# Side-chain changes at a nanobody interface with acyl carrier protein

The target was an acyl carrier protein from Bacillota, a small, acidic protein that carries growing acyl chains during fatty acid synthesis. The site was a largely helical surface bordered by loops, addressed by the three complementarity-determining regions (CDRs) of a 115-residue nanobody.

Target sequence: MTTFERVKNIIVDSLSCDADQVTLEANLKEDLDADSLEAVELIMAIEDEFGIEIPDEVSTTISTVQQIVDYIDQNA

Starting nanobody sequence: QVQLQESGGGLVQAGGSLRLSCAASGSSVEYATVTWYRQAPGKQREWVATMDTKGNTEYASSVEGRFTLSRDNAKNTVYLQMNSLKPEDTAVYYCNLKILMFEYWGQGTQVTVSS

All structures and binding outcomes were computational estimates, and none was measured. Residues were numbered sequentially along each chain, without an antibody numbering scheme. Each mutant was made from, and compared with, the best design up to that point, termed the reference.

In the starting model, the nanobody's CDR3 lay across the target's Ser36, Ala39, Val40, Ile43 and Ser59 and reached Lys29, Asp35 and Ile62. CDR1 met the target's Ser36 and Val40, while CDR2 lay against its Asp56.

## CDR3 and the helical face

With Leu100Asn in CDR3, predicted affinity improved over the starting design. Leucine had rested against the target's Ala39, Val40, Ile43 and Ser59, whereas asparagine kept only the contact with Ser59 and added a hydrogen bond to it. The shorter side chain may have fitted the space more easily, with the new bond offsetting the lost nonpolar contact. This mutant became the reference.

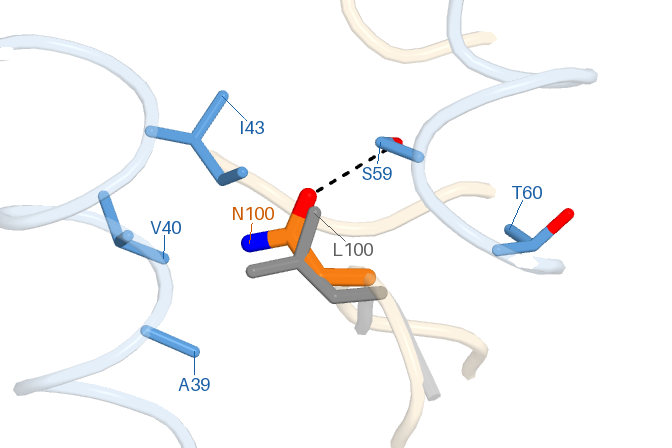
Leu100Asn beside target Ala39, Val40, Ile43, Ser59 and Thr60, with the old side chain in gray, the new one in orange and target residues in blue. Dashes in these pictures mark polar contacts in a single prediction; the discussion ignores those that don't recur across predictions.

Tyr104His, at the end of CDR3, was predicted to make the nanobody hold the target less tightly. Tyrosine had lain against the target's Ser36, which the smaller histidine ring only grazed. The salt bridge from nanobody Lys54 to target Glu53 also disappeared, suggesting an effect that spread beyond the changed position. Tyr104 was retained.

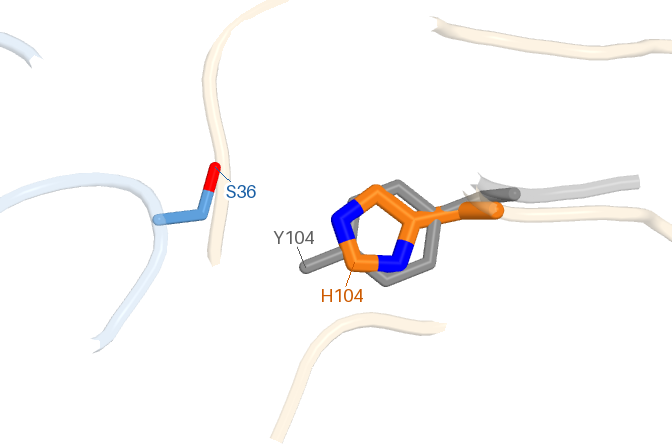
Tyr104His shown with target Ser36.

The computed result for Ile99Gln in CDR3 was a large loss of binding. Isoleucine had sat against the target's Ser36, but the glutamine mutant could not be placed reliably on the target, so its contacts were unknown. A flexible, polar side chain may have been a poor substitute for a branched, nonpolar one that helped shape the loop.

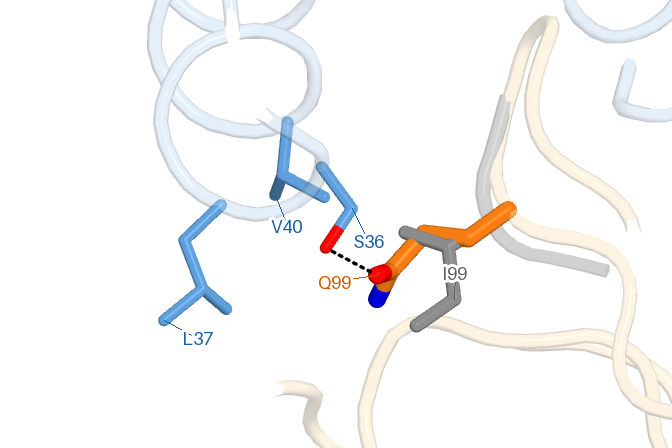
Ile99Gln shown with target Ser36, Leu37 and Val40.

Against the same reference, Ile99Ser was predicted to leave the nanobody a much poorer binder. The isoleucine contact with target Ser36 again gave way to an uncertain binding mode. Since long and short polar residues had fared alike, position 99 appeared to need nonpolar bulk, and Ile99 stayed.

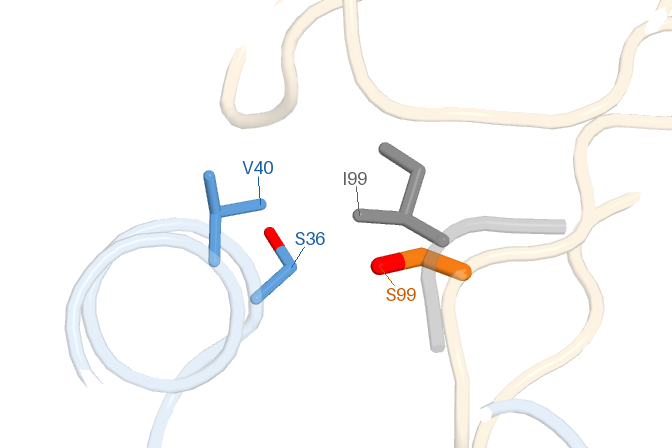
Ile99Ser, laid onto the earlier design's pose, shown with target Ser36 and Val40.

## Contacts with the Glu53, Ile62 and Val40 regions of the target

The Lys54Tyr mutant, changed in CDR2, showed poorer predicted binding. Lysine had formed a salt bridge with Glu53 in a target loop, whereas tyrosine made no consistent contact with the target. Loss of the positive charge opposite this carboxylate was the likely cause, and Lys54 was kept.

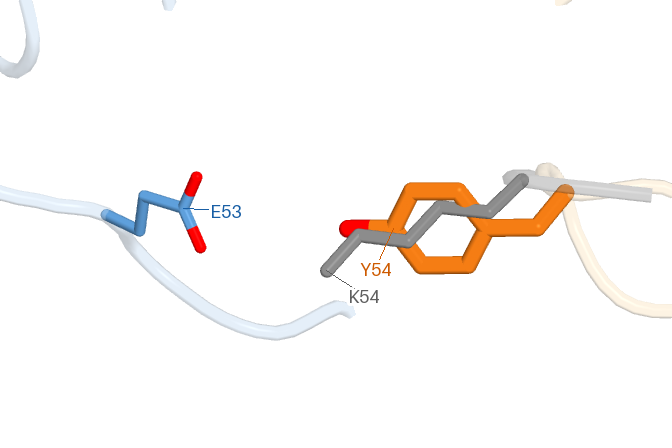
Lys54Tyr shown with target Glu53.

With Met101Tyr in CDR3, modelled affinity fell far below that of the reference. Methionine had nestled against the target's Ala39 and Ile62, while the mutant yielded no dependable pose. A rigid ring with a polar tip may not have fitted where a slender, flexible chain did. The change was discarded.

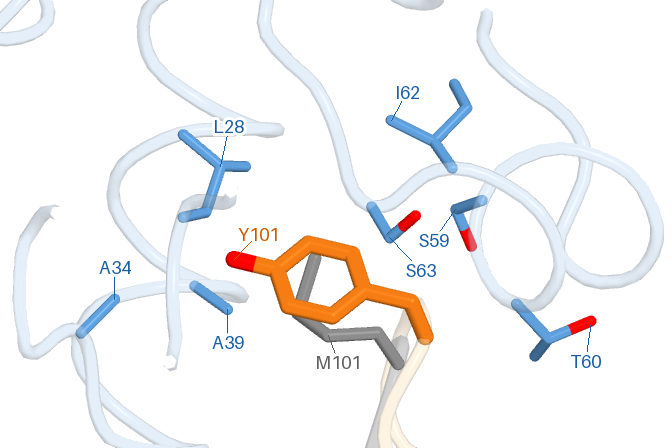
Met101Tyr shown with nearby target residues, including Leu28, Ala39 and Ile62.

Tyr31Asn in CDR1 was expected to loosen the nanobody's hold on the target. Tyrosine had covered the target's Val40, and the position of the asparagine mutant on the target was uncertain. A small amide would presumably shield that nonpolar side chain less well than an aromatic ring. Leu100Asn remained the only change carried forward.

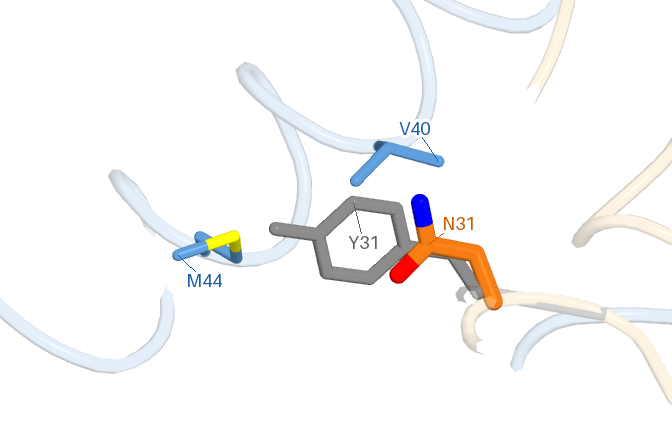
Tyr31Asn shown with target Val40 and Met44.

## CDR1 and CDR2 opposite target Leu37 and Asp56

For Ser28Arg and Thr33Ile, made together in CDR1, the prediction was a gain in binding. Arg28, like the serine before it, only brushed the target's Leu37. Ile33 replaced the threonine's hydrogen bond to target Asp56 with packing against that residue, and nanobody Tyr31 gained contact with Leu37. Closer seating of CDR1 or added positive charge near an acidic protein could have helped, but the contributions of the two changes could not be separated. Both entered the new reference.

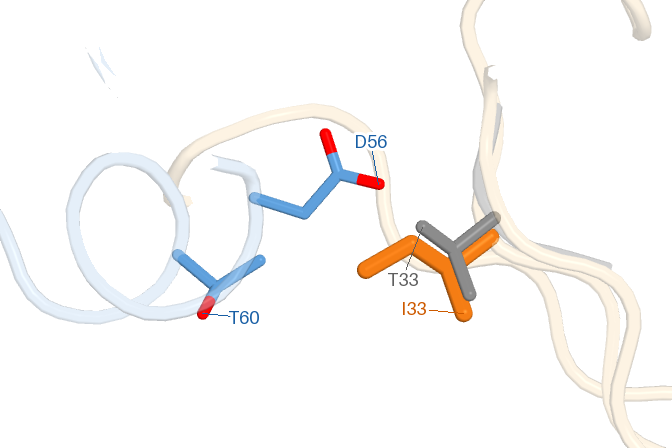
Thr33Ile shown with target Asp56 and Thr60.

Relative to this reference, Tyr31Leu in CDR1 combined with Asp52Asn in CDR2 was predicted to give a much poorer binder. Leu31 still met the target's Val40 but no longer reached Leu37. Asn52 removed a like-charge pairing with target Asp56, although it made only marginal contact there. Target Ser36 also lost its hydrogen bond from nanobody Ser27 and its contact with nanobody Tyr104. Any relief of repulsion was apparently outweighed, but neither change could be blamed individually, and both were dropped.

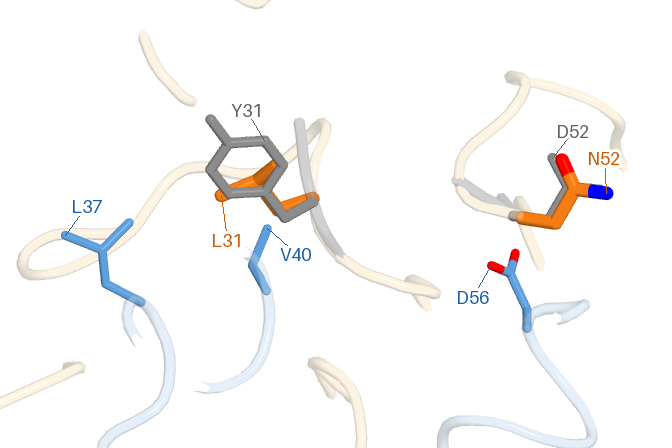
Tyr31Leu and Asp52Asn shown with target Leu37, Val40 and Asp56.

The Ile33Glu mutant showed far weaker predicted binding. Isoleucine had leaned on the target's Asp56, whereas glutamate found no stable partner, and added packing of nanobody Asn100 against target Ser59 did not compensate. The neutral threonine and isoleucine had both engaged Asp56, so repulsion between carboxylates was a plausible explanation. Ile33 was retained.

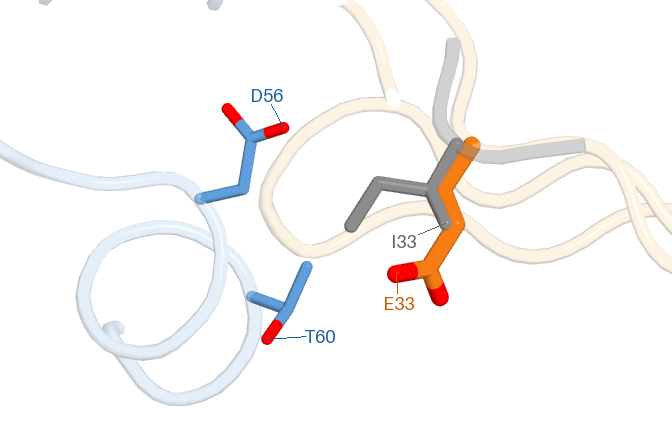
Ile33Glu shown with target Asp56 and Thr60.

## The CDR3 tip around target Ala39

With Met101Leu, computed affinity dropped sharply from the reference. Methionine had contacted the target's Ala39 and Ile62, but no reliable arrangement emerged for the leucine mutant. Leucine is also nonpolar, so hydrophobicity alone seemed insufficient. Together with the tyrosine result, this pointed to a need for a long, unbranched side chain, and Met101 was kept.

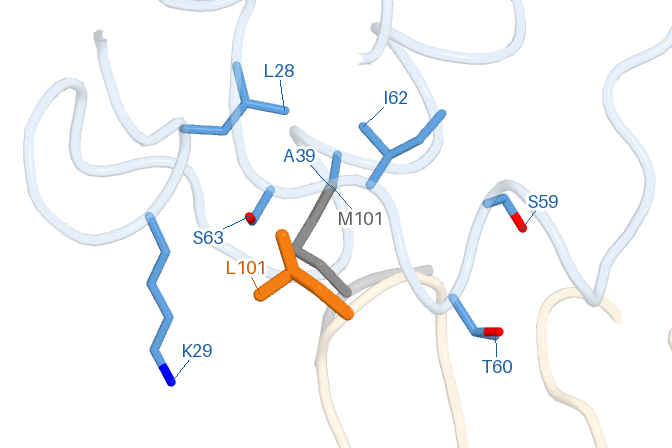
Met101Leu shown with nearby target residues, including Leu28, Ala39 and Ile62.

Asn100Val was predicted to make the nanobody hold the target much more tightly. Valine gave up the hydrogen bond to target Ser59 and packed against Ala39, Val40, Ile43 and Ser59. Elsewhere, nanobody Arg28 settled against target Leu37, and nanobody Met101 reached target Leu28.

The original leucine had touched the same residues as valine yet had fared worse than asparagine, so contact identity alone did not explain the series. The patch may have favored a short side chain first, and a nonpolar one where size allowed, although valine and leucine were never compared in the same background. This mutant became the reference.

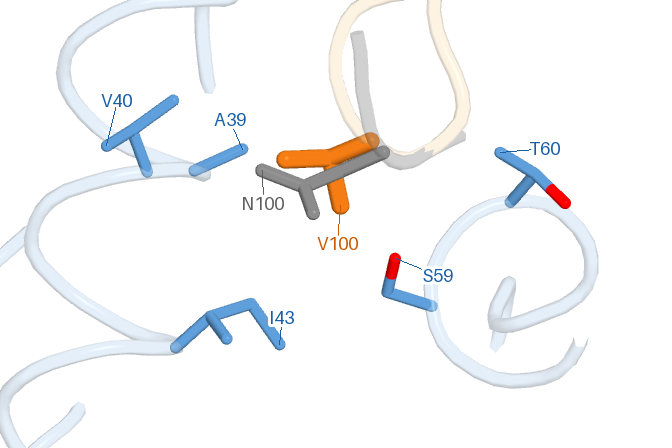
Asn100Val shown with target Ala39, Val40, Ile43, Ser59 and Thr60.

The modelled outcome for Phe102Asn in CDR3 was a large loss of binding. Phenylalanine had spanned the target's Lys29, Asp35, Ser36 and Ala39, whereas the mutant could not be docked with confidence. Although much of this patch was polar, its backbone and side-chain carbons probably suited a flat ring better than a small amide. The change was not kept.

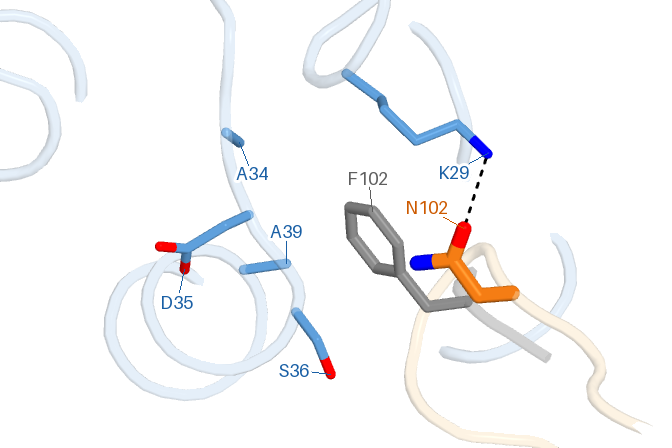
Phe102Asn shown with target Lys29, Ala34, Asp35, Ser36 and Ala39.

## CDR1 and CDR3 flanking target Ser36

Compared with the reference, Arg28Glu in CDR1 was predicted to leave a poorer binder. Arginine had rested on the target's Leu37, which glutamate scarcely reached. Nanobody Tyr31 also lost contact with Leu37, and nanobody Ser27 lost its hydrogen bond to target Ser36. A shorter, negative side chain may have seated CDR1 less well on this acidic target, although no salt bridge had been involved. Arg28 stayed.

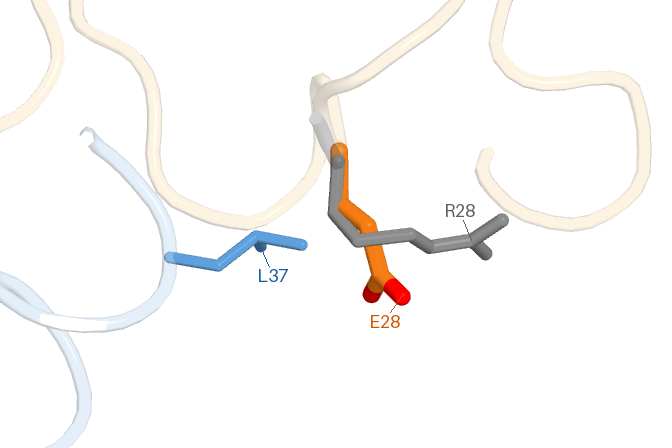
Arg28Glu shown with target Leu37.

The Phe102Arg mutant showed much poorer predicted binding. The ring's contacts with target Lys29, Asp35, Ser36 and Ala39 gave way to a poorly defined complex. Arginine might in principle have paired with Asp35, but it would also have lain near Lys29 and, like asparagine, lacked the nonpolar ring. Phe102 was retained.

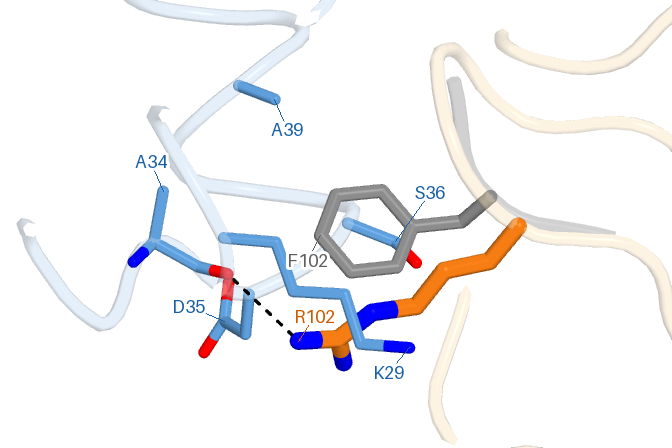
Phe102Arg shown with target Lys29, Ala34, Asp35, Ser36 and Ala39.

With Gly26Ser in CDR1 and Phe102Trp in CDR3 together, predicted affinity was greatly diminished. Glycine had lightly touched the target's Ser36 and Leu37, while serine made no persistent contact. Tryptophan preserved the phenylalanine contacts and added target Ala34, and nanobody Tyr104 gained a hydrogen bond to target Ser36. However, nanobody Val100 lost target Ser59, and nanobody Met101 lost target Ala39. The larger ring may have displaced its neighbors, or serine may have altered the CDR1 backbone; the pairing left this unresolved. Neither change was carried forward.

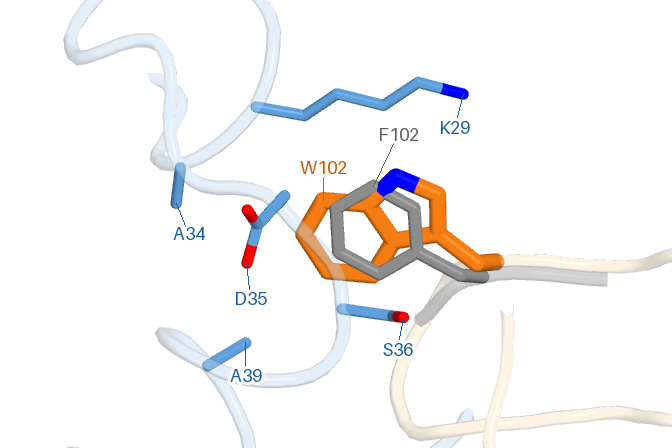
Phe102Trp shown with target Lys29, Ala34, Asp35, Ser36 and Ala39.

## The assembled interface

The best design was the Asn100Val mutant, which differed from the starting nanobody by Ser28Arg, Thr33Ile and Leu100Val. It was predicted to bind far better than the start, and its interface was modelled with confidence.

Final nanobody sequence: QVQLQESGGGLVQAGGSLRLSCAASGSRVEYAIVTWYRQAPGKQREWVATMDTKGNTEYASSVEGRFTLSRDNAKNTVYLQMNSLKPEDTAVYYCNLKIVMFEYWGQGTQVTVSS

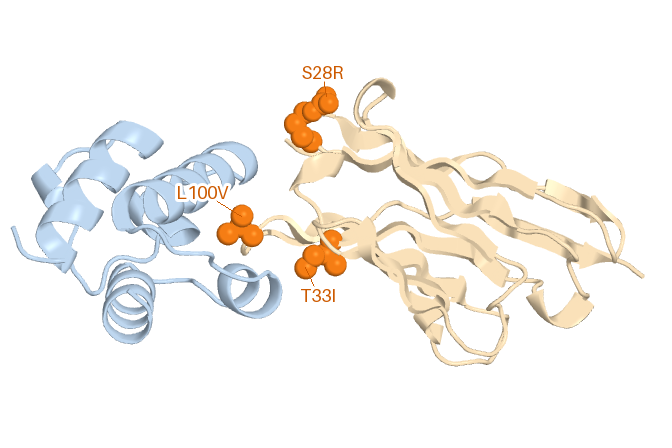
The whole final complex, with the target in pale blue, the nanobody in pale orange and side chains differing from the start as orange spheres.

The predictions favored a closely fitted, nonpolar CDR3 as the core of the interface. Its preferred residues were the branched Ile99 against target Ser36, the compact Val100 on target Ala39, Val40, Ile43 and Ser59, the flexible Met101 against target Leu28, Ala39 and Ile62, and the aromatic Phe102 across target Lys29, Asp35, Ser36 and Ala39.

Around that core, they favored the nanobody's Tyr31 over target Leu37 and Val40, Tyr104 beside target Ser36, and a positive Lys54 opposite target Glu53. Nanobody Arg28 at target Leu37 and Ile33 at target Asp56 were favored as a pair. Hydrogen bonds from nanobody Ser27 to target Ser36 and from nanobody Thr53 to target Asp56 were present at both start and finish, but neither residue was varied.

The predictions argued against polar residues at nanobody positions 99 and 102, branched or ring-shaped replacements for Met101, smaller residues in place of Tyr31 or Tyr104, removal of the charge on Lys54, and new negative charges at positions 28 and 33.